Mutating an antibody Fv against a Bacillus acyl carrier protein

Target, the Bacillus acyl carrier protein: MQKGPMLMENNIEESLRNILSEISDNQNTFSIDDNEEINLNSIEFIKLIVELENYFGIEFDAEQLIDSNYNTIRKLVTFIKEKL

Starting Fv: VH: QVQLQQSGAELARPGASVKLSCKATGYDFKYYYIQWVKQRPGQGMEWIGAIDPYFGTTRYTQKFKGKATLTADKSSSTAFMQLRSLASEDSAVYYCARIKLPNRLVDFAYWGQGTTLTVSS VL: QAVVTQESALTTSPGETVTLTCRSSTGAVTTSNYANWVQEKPDHLFTGLIGGTSNRLPGVPARFSGSLIGDKAALTITGAQTEDEAIYFCALAYDDVWVFGGGTKLTVL

In silico complex, binder last:
Amino acid sequence: MQKGPMLMENNIEESLRNILSEISDNQNTFSIDDNEEINLNSIEFIKLIVELENYFGIEFDAEQLIDSNYNTIRKLVTFIKEKL
Amino acid sequence: QVQLQQSGAELARPGASVKLSCKATGYDFKYYYIQWVKQRPGQGMEWIGAIDPYFGTTRYTQKFKGKATLTADKSSSTAFMQLRSLASEDSAVYYCARIKLPNRLVDFAYWGQGTTLTVSS
Amino acid sequence: QAVVTQESALTTSPGETVTLTCRSSTGAVTTSNYANWVQEKPDHLFTGLIGGTSNRLPGVPARFSGSLIGDKAALTITGAQTEDEAIYFCALAYDDVWVFGGGTKLTVL
């Protein structure tokens, strides 16, 4: 499958942080260090995964949908890049 | 089914401004860019720019920077294009069309029906 | 700004194969230009056919295919039909903006 033009490609981390800040009740989520754990409850985590799948047009692996696999900005950015 | 319904024809005087609309139905508006295209008779089509409704971010072809302003209202699933300082060369049919995000095939599958703008002195 | 060039007109007959081309003024068209093909039928009816060089869009008949041929993007209609008489536009992406070609009027008779 050929990738589309990368109109917002250089913004993967920024888009991720903005989506996360809209989902999380934590006021500091946008500025969290990229290796720091993102503390989300189960509802927030599922909302994040769904929004990332819809916005980036990707699918997360169902077998790996456990919190610790996606609990930092760095892990999420790495996964998104791999699926793009 | 995906549908883009554009606002009706506009008649304007030189120097005025106009705001055109493009209402989306049949899909989740915020996940797809809306682009705008200008078509003058016999002169083909010009890409004006696009908006990401999710974040409100925009891109414009250089010719249209300062001429066009793109906005989107997620609550009404409507994209807007304002054209300012109208002149006779702005008379055209304007289309909105949907674009898919980066890891999917970018496509121009769905178009609005067009809005005719006539600028007359 | 880049200029995208298409044949102004082509004529074909029902059942024949016809190929429309799309050339970039900046050099060879590659997959990074994400060539799109759009059909305009009478009364401003626009429909997307091909996205990302070769991907057929929903509902588009299998006779339409997209490819790169030499330095150009190409739209091939294999077994043209009378309803394929239309104007065909290509669009090429250059970074984050799009440029349309002038359109090819295809006559089927």

The site combined a helical surface with the target's N-terminal loop. Heavy-chain Tyr31, Tyr54 and Phe55 gathered around target Tyr55 and between them also covered target Ser15, Asn18, Ile19, Glu51 and Asn54. The light chain met the loop from target Gln2 to Pro5. Numbering is sequential along each chain. All structures and outcomes here were computed rather than measured, so real binding may differ. Each variant was built on the incumbent, the best design up to that point.

1. Heavy-chain arginine 59, a CDR-H2 residue that grazed target Met8, was changed to valine. The mutation was predicted to be neutral and was not kept. Valine rested against target Leu7 in a shifted pose, apparently without enough benefit to matter.

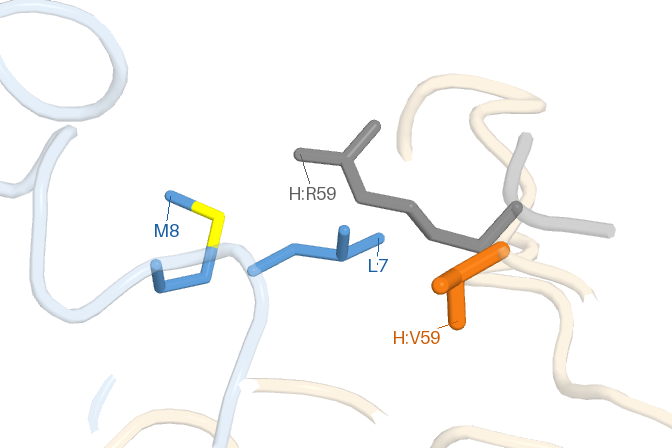
Heavy-chain arginine 59 to valine beside target Leu7 and Met8, with the old side chain gray, the new one orange and target residues blue. Dashes in these pictures mark polar contacts in a single prediction; the text follows the consensus of the predictions, so the two can differ.

2. Light-chain aspartate 95 in CDR-L3, in marginal contact with target Pro5, went to asparagine. The modelled interaction was essentially unchanged, and the starting design stayed. Asparagine was just as peripheral, suggesting that this charge mattered little.

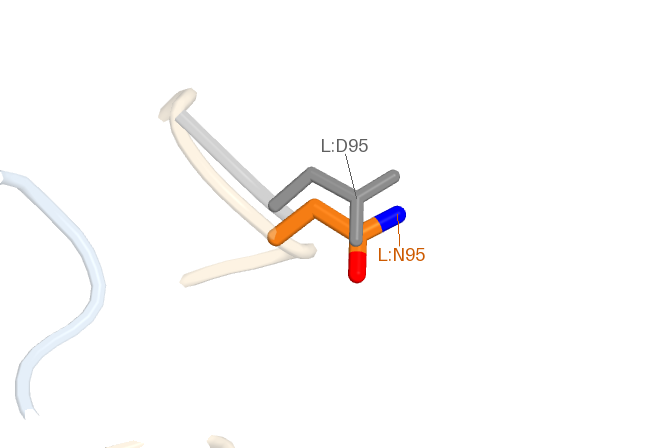
Light-chain aspartate 95 to asparagine, with no target residue near enough to draw.

3. This variant paired heavy-chain tyrosine 33 to leucine with light-chain aspartate 96 to glycine. The CDR-H1 tyrosine had brushed target Tyr55, while the aspartate had no lasting contact. A predicted gain made this the incumbent. The pose shifted, with Leu33 against target Leu7 and Met8 and Gly96 skimming the loop. An aliphatic side chain plausibly suited that hydrophobic pair, although neither mutation was tested alone.

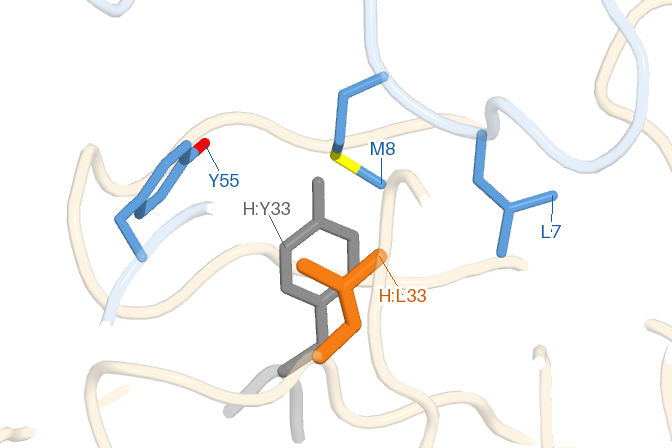
Heavy-chain tyrosine 33 to leucine, with target Leu7, Met8 and Tyr55.

4. Heavy-chain aspartate 52 to asparagine and isoleucine 99 to valine came with light-chain glycine 96 back to aspartate and tryptophan 98 to leucine. Asp52 had touched target Met8 and hydrogen-bonded to Tyr55, and Trp98 had covered target Pro5 and Leu7; the other two made glancing contacts. The modelled interaction became much stronger, and all four were carried forward. In a shifted pose, Asn52 kept the bond to target Tyr55 and added one to the Leu7 backbone, while the other three had no steady contact. An amide can donate hydrogen bonds that a carboxylate cannot, which may have contributed.

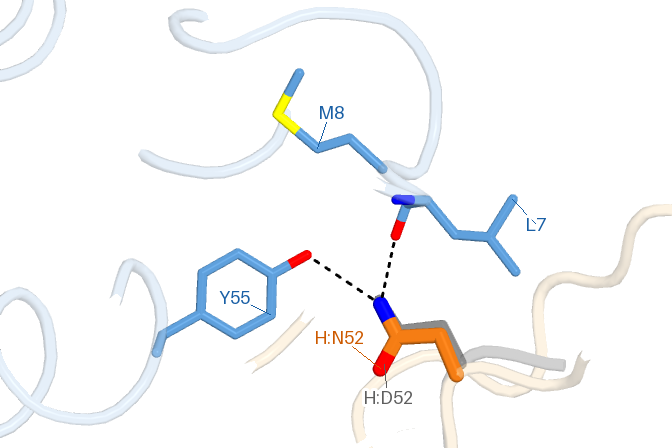
Heavy-chain aspartate 52 to asparagine, with target Leu7, Met8 and Tyr55.

5. In CDR-H3, heavy-chain leucine 101, which lay against target Lys3, was mutated to arginine. This was predicted to be beneficial and joined the incumbent. Arg101 hydrogen-bonded to the backbone of target Gly57, probably helped by its long reach. Heavy-chain Asn52 also traded target Leu7 for contact with Met8 and a hydrogen bond to Glu9, so part of the benefit may have been indirect.

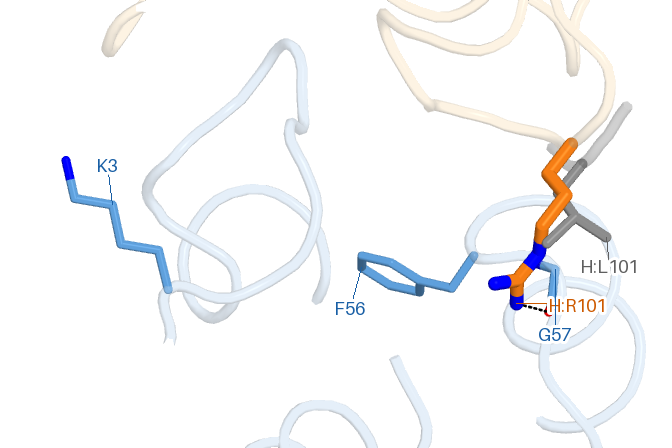
Heavy-chain leucine 101 to arginine, with target Lys3, Phe56 and Gly57.

6. The heavy chain received tyrosine 31 to lysine, alanine 50 to aspartate, isoleucine 51 to threonine and asparagine 103 to serine. Tyr31 and Asn103 had both touched target Tyr55, hydrogen-bonding to Glu51 and Tyr55 respectively, while Ala50 and Ile51 grazed target Met8. The predicted loss was large, and the incumbent stood. No reliable pose emerged, so lost aromatic packing and a charge beside methionine are only possible explanations.

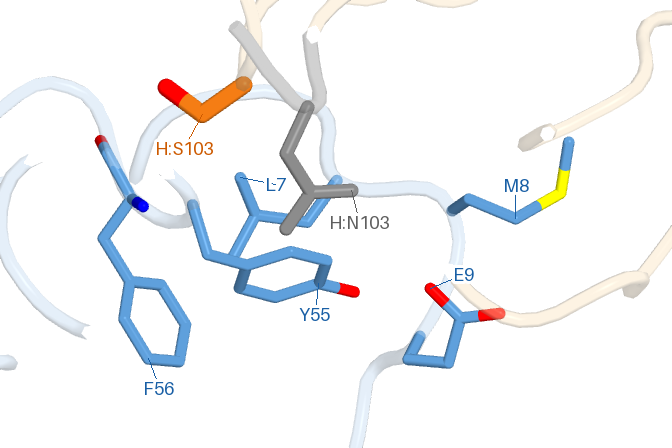
Heavy-chain asparagine 103 to serine, overlaid on the earlier pose, with target Leu7, Met8, Glu9, Tyr55 and Phe56.

7. Heavy-chain asparagine 52 to aspartate, arginine 104 to glutamine and leucine 105 to isoleucine accompanied light-chain alanine 93 to leucine. On the target, Asn52 had bonded to Glu9 and Tyr55, and Arg104 to the Phe56 backbone. Leu105 had lain along target Met6 to Met8, and Ala93 against Met6. The modelled interaction got much weaker, and the variant was dropped. Asp52 held only target Tyr55, Gln104 grazed target Leu84, and the other two lost steady contact, suggesting that the N-terminal loop had slipped.

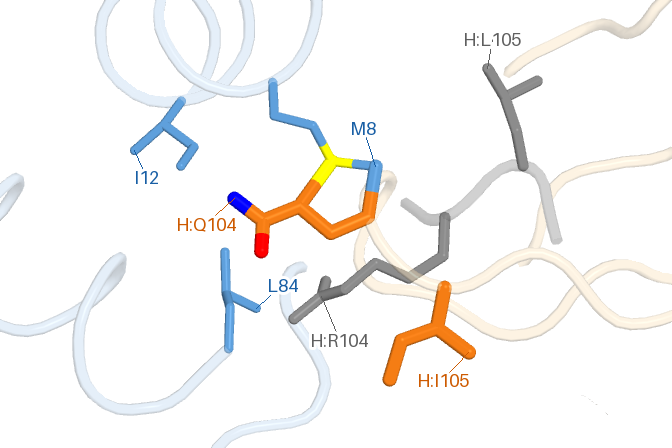
Heavy-chain arginine 104 to glutamine and leucine 105 to isoleucine, the old binder overlaid on the new pose, with target Met8, Ile12 and Leu84.

8. Heavy-chain asparagine 52, which contacted target Met8 and bridged Glu9 and Tyr55, was changed to aspartate alone. This was predicted to be strongly deleterious and was rejected. The bond to target Tyr55 survived, but both position 52 and heavy-chain Thr57 lost target Glu9, and heavy-chain Arg59 lost its bond to the target Leu7 backbone. Since the two side chains are nearly the same size, repulsion from target Glu9 and the missing donor were the likely causes.

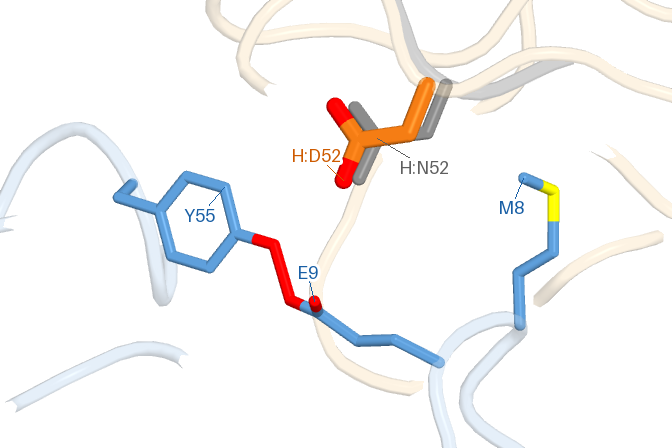
Heavy-chain asparagine 52 to aspartate, with target Met8, Glu9 and Tyr55.

9. Heavy-chain asparagine 52 to aspartate, arginine 104 to glutamine and valine 106 to threonine were combined with light-chain valine 97 to threonine. Asn52 had bridged target Glu9 and Tyr55, Arg104 had engaged target Leu7 and Phe56, and both valines met target Met6, Val97 only faintly. A predicted loss left the incumbent in place. Bonds to target Glu9 disappeared again, Gln104 moved onto target Pro5, and the threonines made little or no contact. New packing by heavy-chain Tyr54 and Phe55 on target Glu22 and Ile19 may have softened the aspartate's penalty.

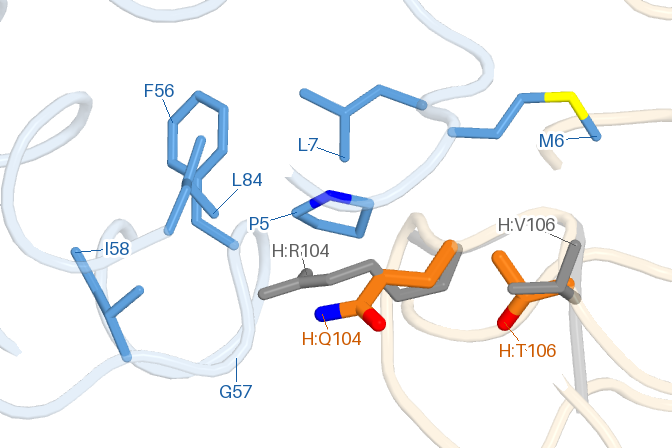
Heavy-chain arginine 104 to glutamine and valine 106 to threonine, with target residues including Pro5, Met6, Leu7 and Phe56.

10. The heavy-chain mutations were leucine 33 to aspartate, asparagine 52 to aspartate, arginine 104 to glutamine and leucine 105 to isoleucine. All four original residues had touched the target between Met6 and Glu9. The variant was discarded after a large predicted loss. In the shifted pose, Asp33 and Ile105 had no stable partner, although Asp52 still bonded to target Tyr55 and Gln104 reached the target Gly57 backbone. Two carboxylates probably suited this hydrophobic and acidic stretch poorly.

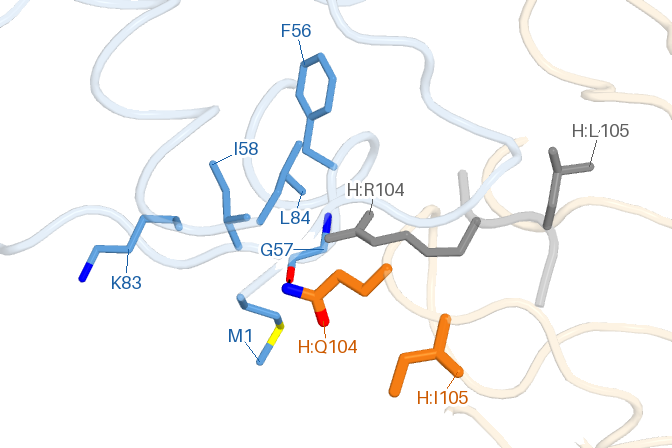
Heavy-chain arginine 104 to glutamine and leucine 105 to isoleucine, the old binder overlaid on the new pose, with target residues including Phe56, Gly57 and Ile58.

11. Heavy-chain asparagine 52, the bridge between target Glu9 and Tyr55, went to leucine. The modelled interaction weakened, so asparagine stayed. Leucine fitted against target Met8 and Tyr55 but could form neither side-chain hydrogen bond. It cost less than aspartate alone, consistent with a negative charge doing harm beyond the loss of a donor.

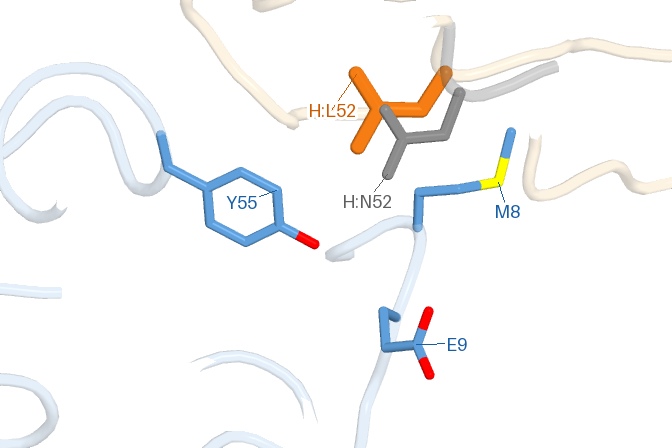
Heavy-chain asparagine 52 to leucine, with target Met8, Glu9 and Tyr55.

12. Heavy-chain alanine 50 to serine was paired with heavy-chain leucine 105 to isoleucine. Ala50 had brushed target Met8, while Leu105 covered target Met6 to Met8 and made a backbone-to-backbone hydrogen bond with Met6. The pair was predicted to be deleterious and was not kept. Ser50 had no persistent contact, and Ile105 retained only target Leu7. Isoleucine branches closer to the backbone, which may have disturbed the pairing, though the serine could share the blame.

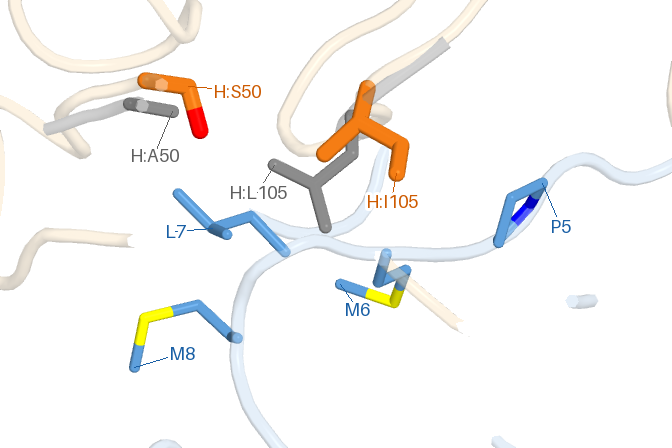
Heavy-chain leucine 105 to isoleucine and alanine 50 to serine, with target Pro5 through Met8.

13. Heavy-chain asparagine 52 to aspartate came with heavy-chain arginine 104 to glycine. Between them, the old residues had hydrogen-bonded to target Glu9, Tyr55 and Phe56 and touched Leu7 and Met8. The modelled interaction was far weaker, and the incumbent remained. The pose moved, contacts with target Glu9 fell away, and Gly104 only skimmed target Lys3, Gly4 and Leu84. Aspartate alone had already cost heavily, leaving glycine's share unclear.

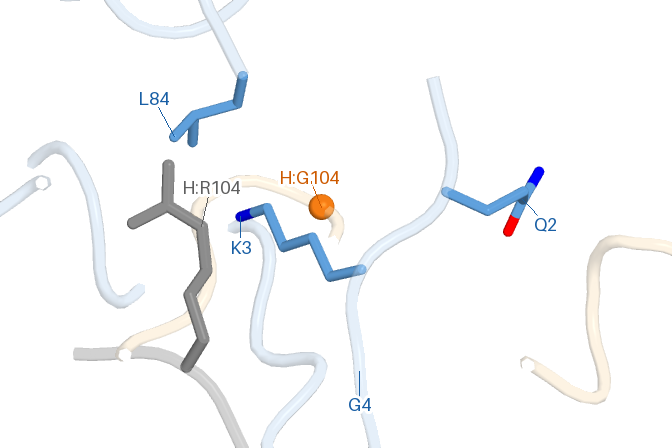
Heavy-chain arginine 104 to glycine, the old binder overlaid on the new pose, with target Gln2, Lys3, Gly4 and Leu84.

14. The heavy chain took lysine 30 to tyrosine, leucine 33 to tryptophan, phenylalanine 55 to asparagine and arginine 104 to valine. Lys30 had grazed target Glu51, Leu33 had met target Met8, and Arg104 had engaged target Leu7 and Phe56. Phe55 had spanned target Glu9, Ser15, Asn18 and Tyr55. A large predicted loss ruled the set out. Without a dependable pose, crowding at position 33 and removal of the Phe55 ring remain conjectures.

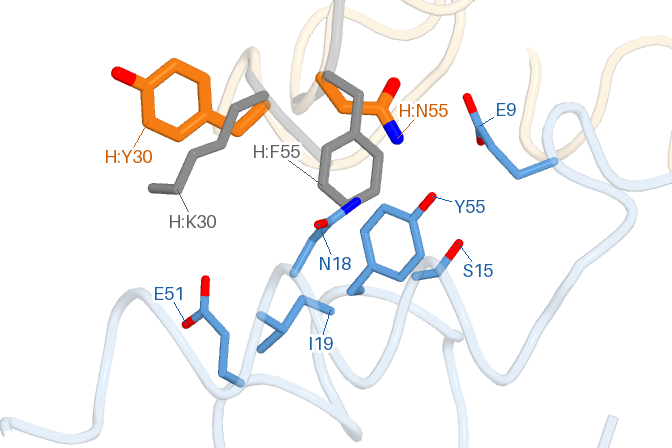
Heavy-chain phenylalanine 55 to asparagine and lysine 30 to tyrosine, overlaid on the earlier pose, with target residues including Ser15, Asn18, Glu51 and Tyr55.

15. In CDR-H2, heavy-chain isoleucine 51 and tyrosine 54 both went to leucine. Ile51 had scarcely reached target Met8, whereas Tyr54 lay against target Ile19, Glu51 and Tyr55 and hydrogen-bonded to Glu51. This was predicted to be highly deleterious, and the incumbent held. The complex could not be placed with confidence. Losing the tyrosine's ring and hydroxyl seems the likelier cause, but it was not isolated.

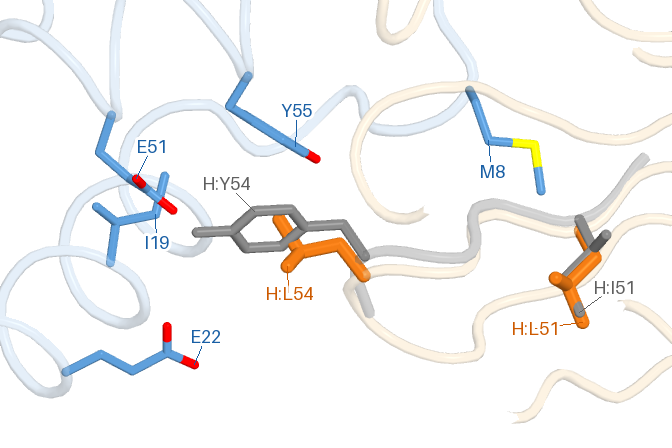
Heavy-chain tyrosine 54 to leucine and isoleucine 51 to leucine, with target Met8, Ile19, Glu22, Glu51 and Tyr55.

16. Heavy-chain asparagine 103 to glutamine was combined with light-chain asparagine 33 to aspartate. Asn103 had touched and hydrogen-bonded to target Tyr55, while Asn33 had no regular partner. The modelled interaction got stronger, and both mutations were kept. Gln103 engaged target Tyr55 in the same ways and Asp33 still lacked a partner, so the contacts did not explain the gain.

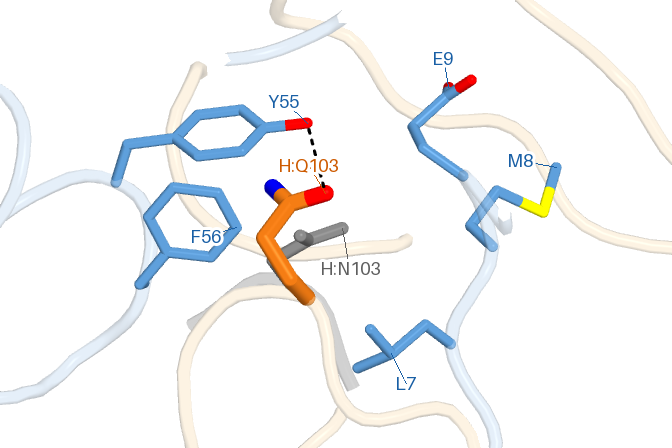
Heavy-chain asparagine 103 to glutamine, with target Leu7, Met8, Glu9, Tyr55 and Phe56.

Variant 16 was the best overall, with a confidently modelled interface and a large predicted gain over the start. Its new residues were heavy-chain Leu33, Asn52, Val99, Arg101 and Gln103, and light-chain Asp33 and Leu98.

Final Fv: VH: QVQLQQSGAELARPGASVKLSCKATGYDFKYYLIQWVKQRPGQGMEWIGAINPYFGTTRYTQKFKGKATLTADKSSSTAFMQLRSLASEDSAVYYCARVKRPQRLVDFAYWGQGTTLTVSS VL: QAVVTQESALTTSPGETVTLTCRSSTGAVTTSDYANWVQEKPDHLFTGLIGGTSNRLPGVPARFSGSLIGDKAALTITGAQTEDEAIYFCALAYDDVLVFGGGTKLTVL

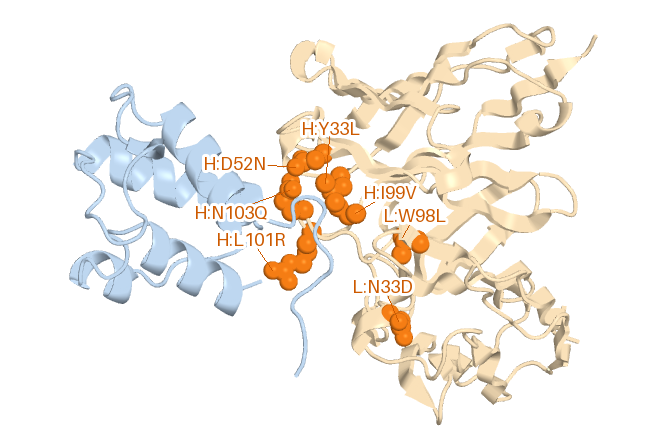
The final complex, with the target pale blue, the binder pale orange and side chains that differ from the start as orange spheres.

The predictions favor a binder that holds the helical surface and the N-terminal loop together. The clearest preference is for a neutral hydrogen-bond donor at heavy-chain 52, where asparagine links target Glu9 and Tyr55. Arginine at heavy-chain 101, reaching the target Gly57 backbone, also has support from a single mutation.

Contacts and combined mutations suggest the rest. Aromatics at heavy-chain 31, 54 and 55 and an amide at 103 surround target Tyr55. Aliphatic residues at heavy-chain 33 and 50 meet target Met8, while those at heavy-chain 105 and 106 and light-chain 93 and 98 gather around target Met6. Heavy-chain Arg59, Arg104 and Leu105 and light-chain Tyr34 hydrogen-bond to the target backbone, and heavy-chain Thr57 adds a bond to target Glu9.

Above all, the predictions argue against aspartate at heavy-chain 52. More tentatively, they disfavor acidic side chains facing target Met8, isoleucine at heavy-chain 105, and removing the aromatic rings around target Tyr55.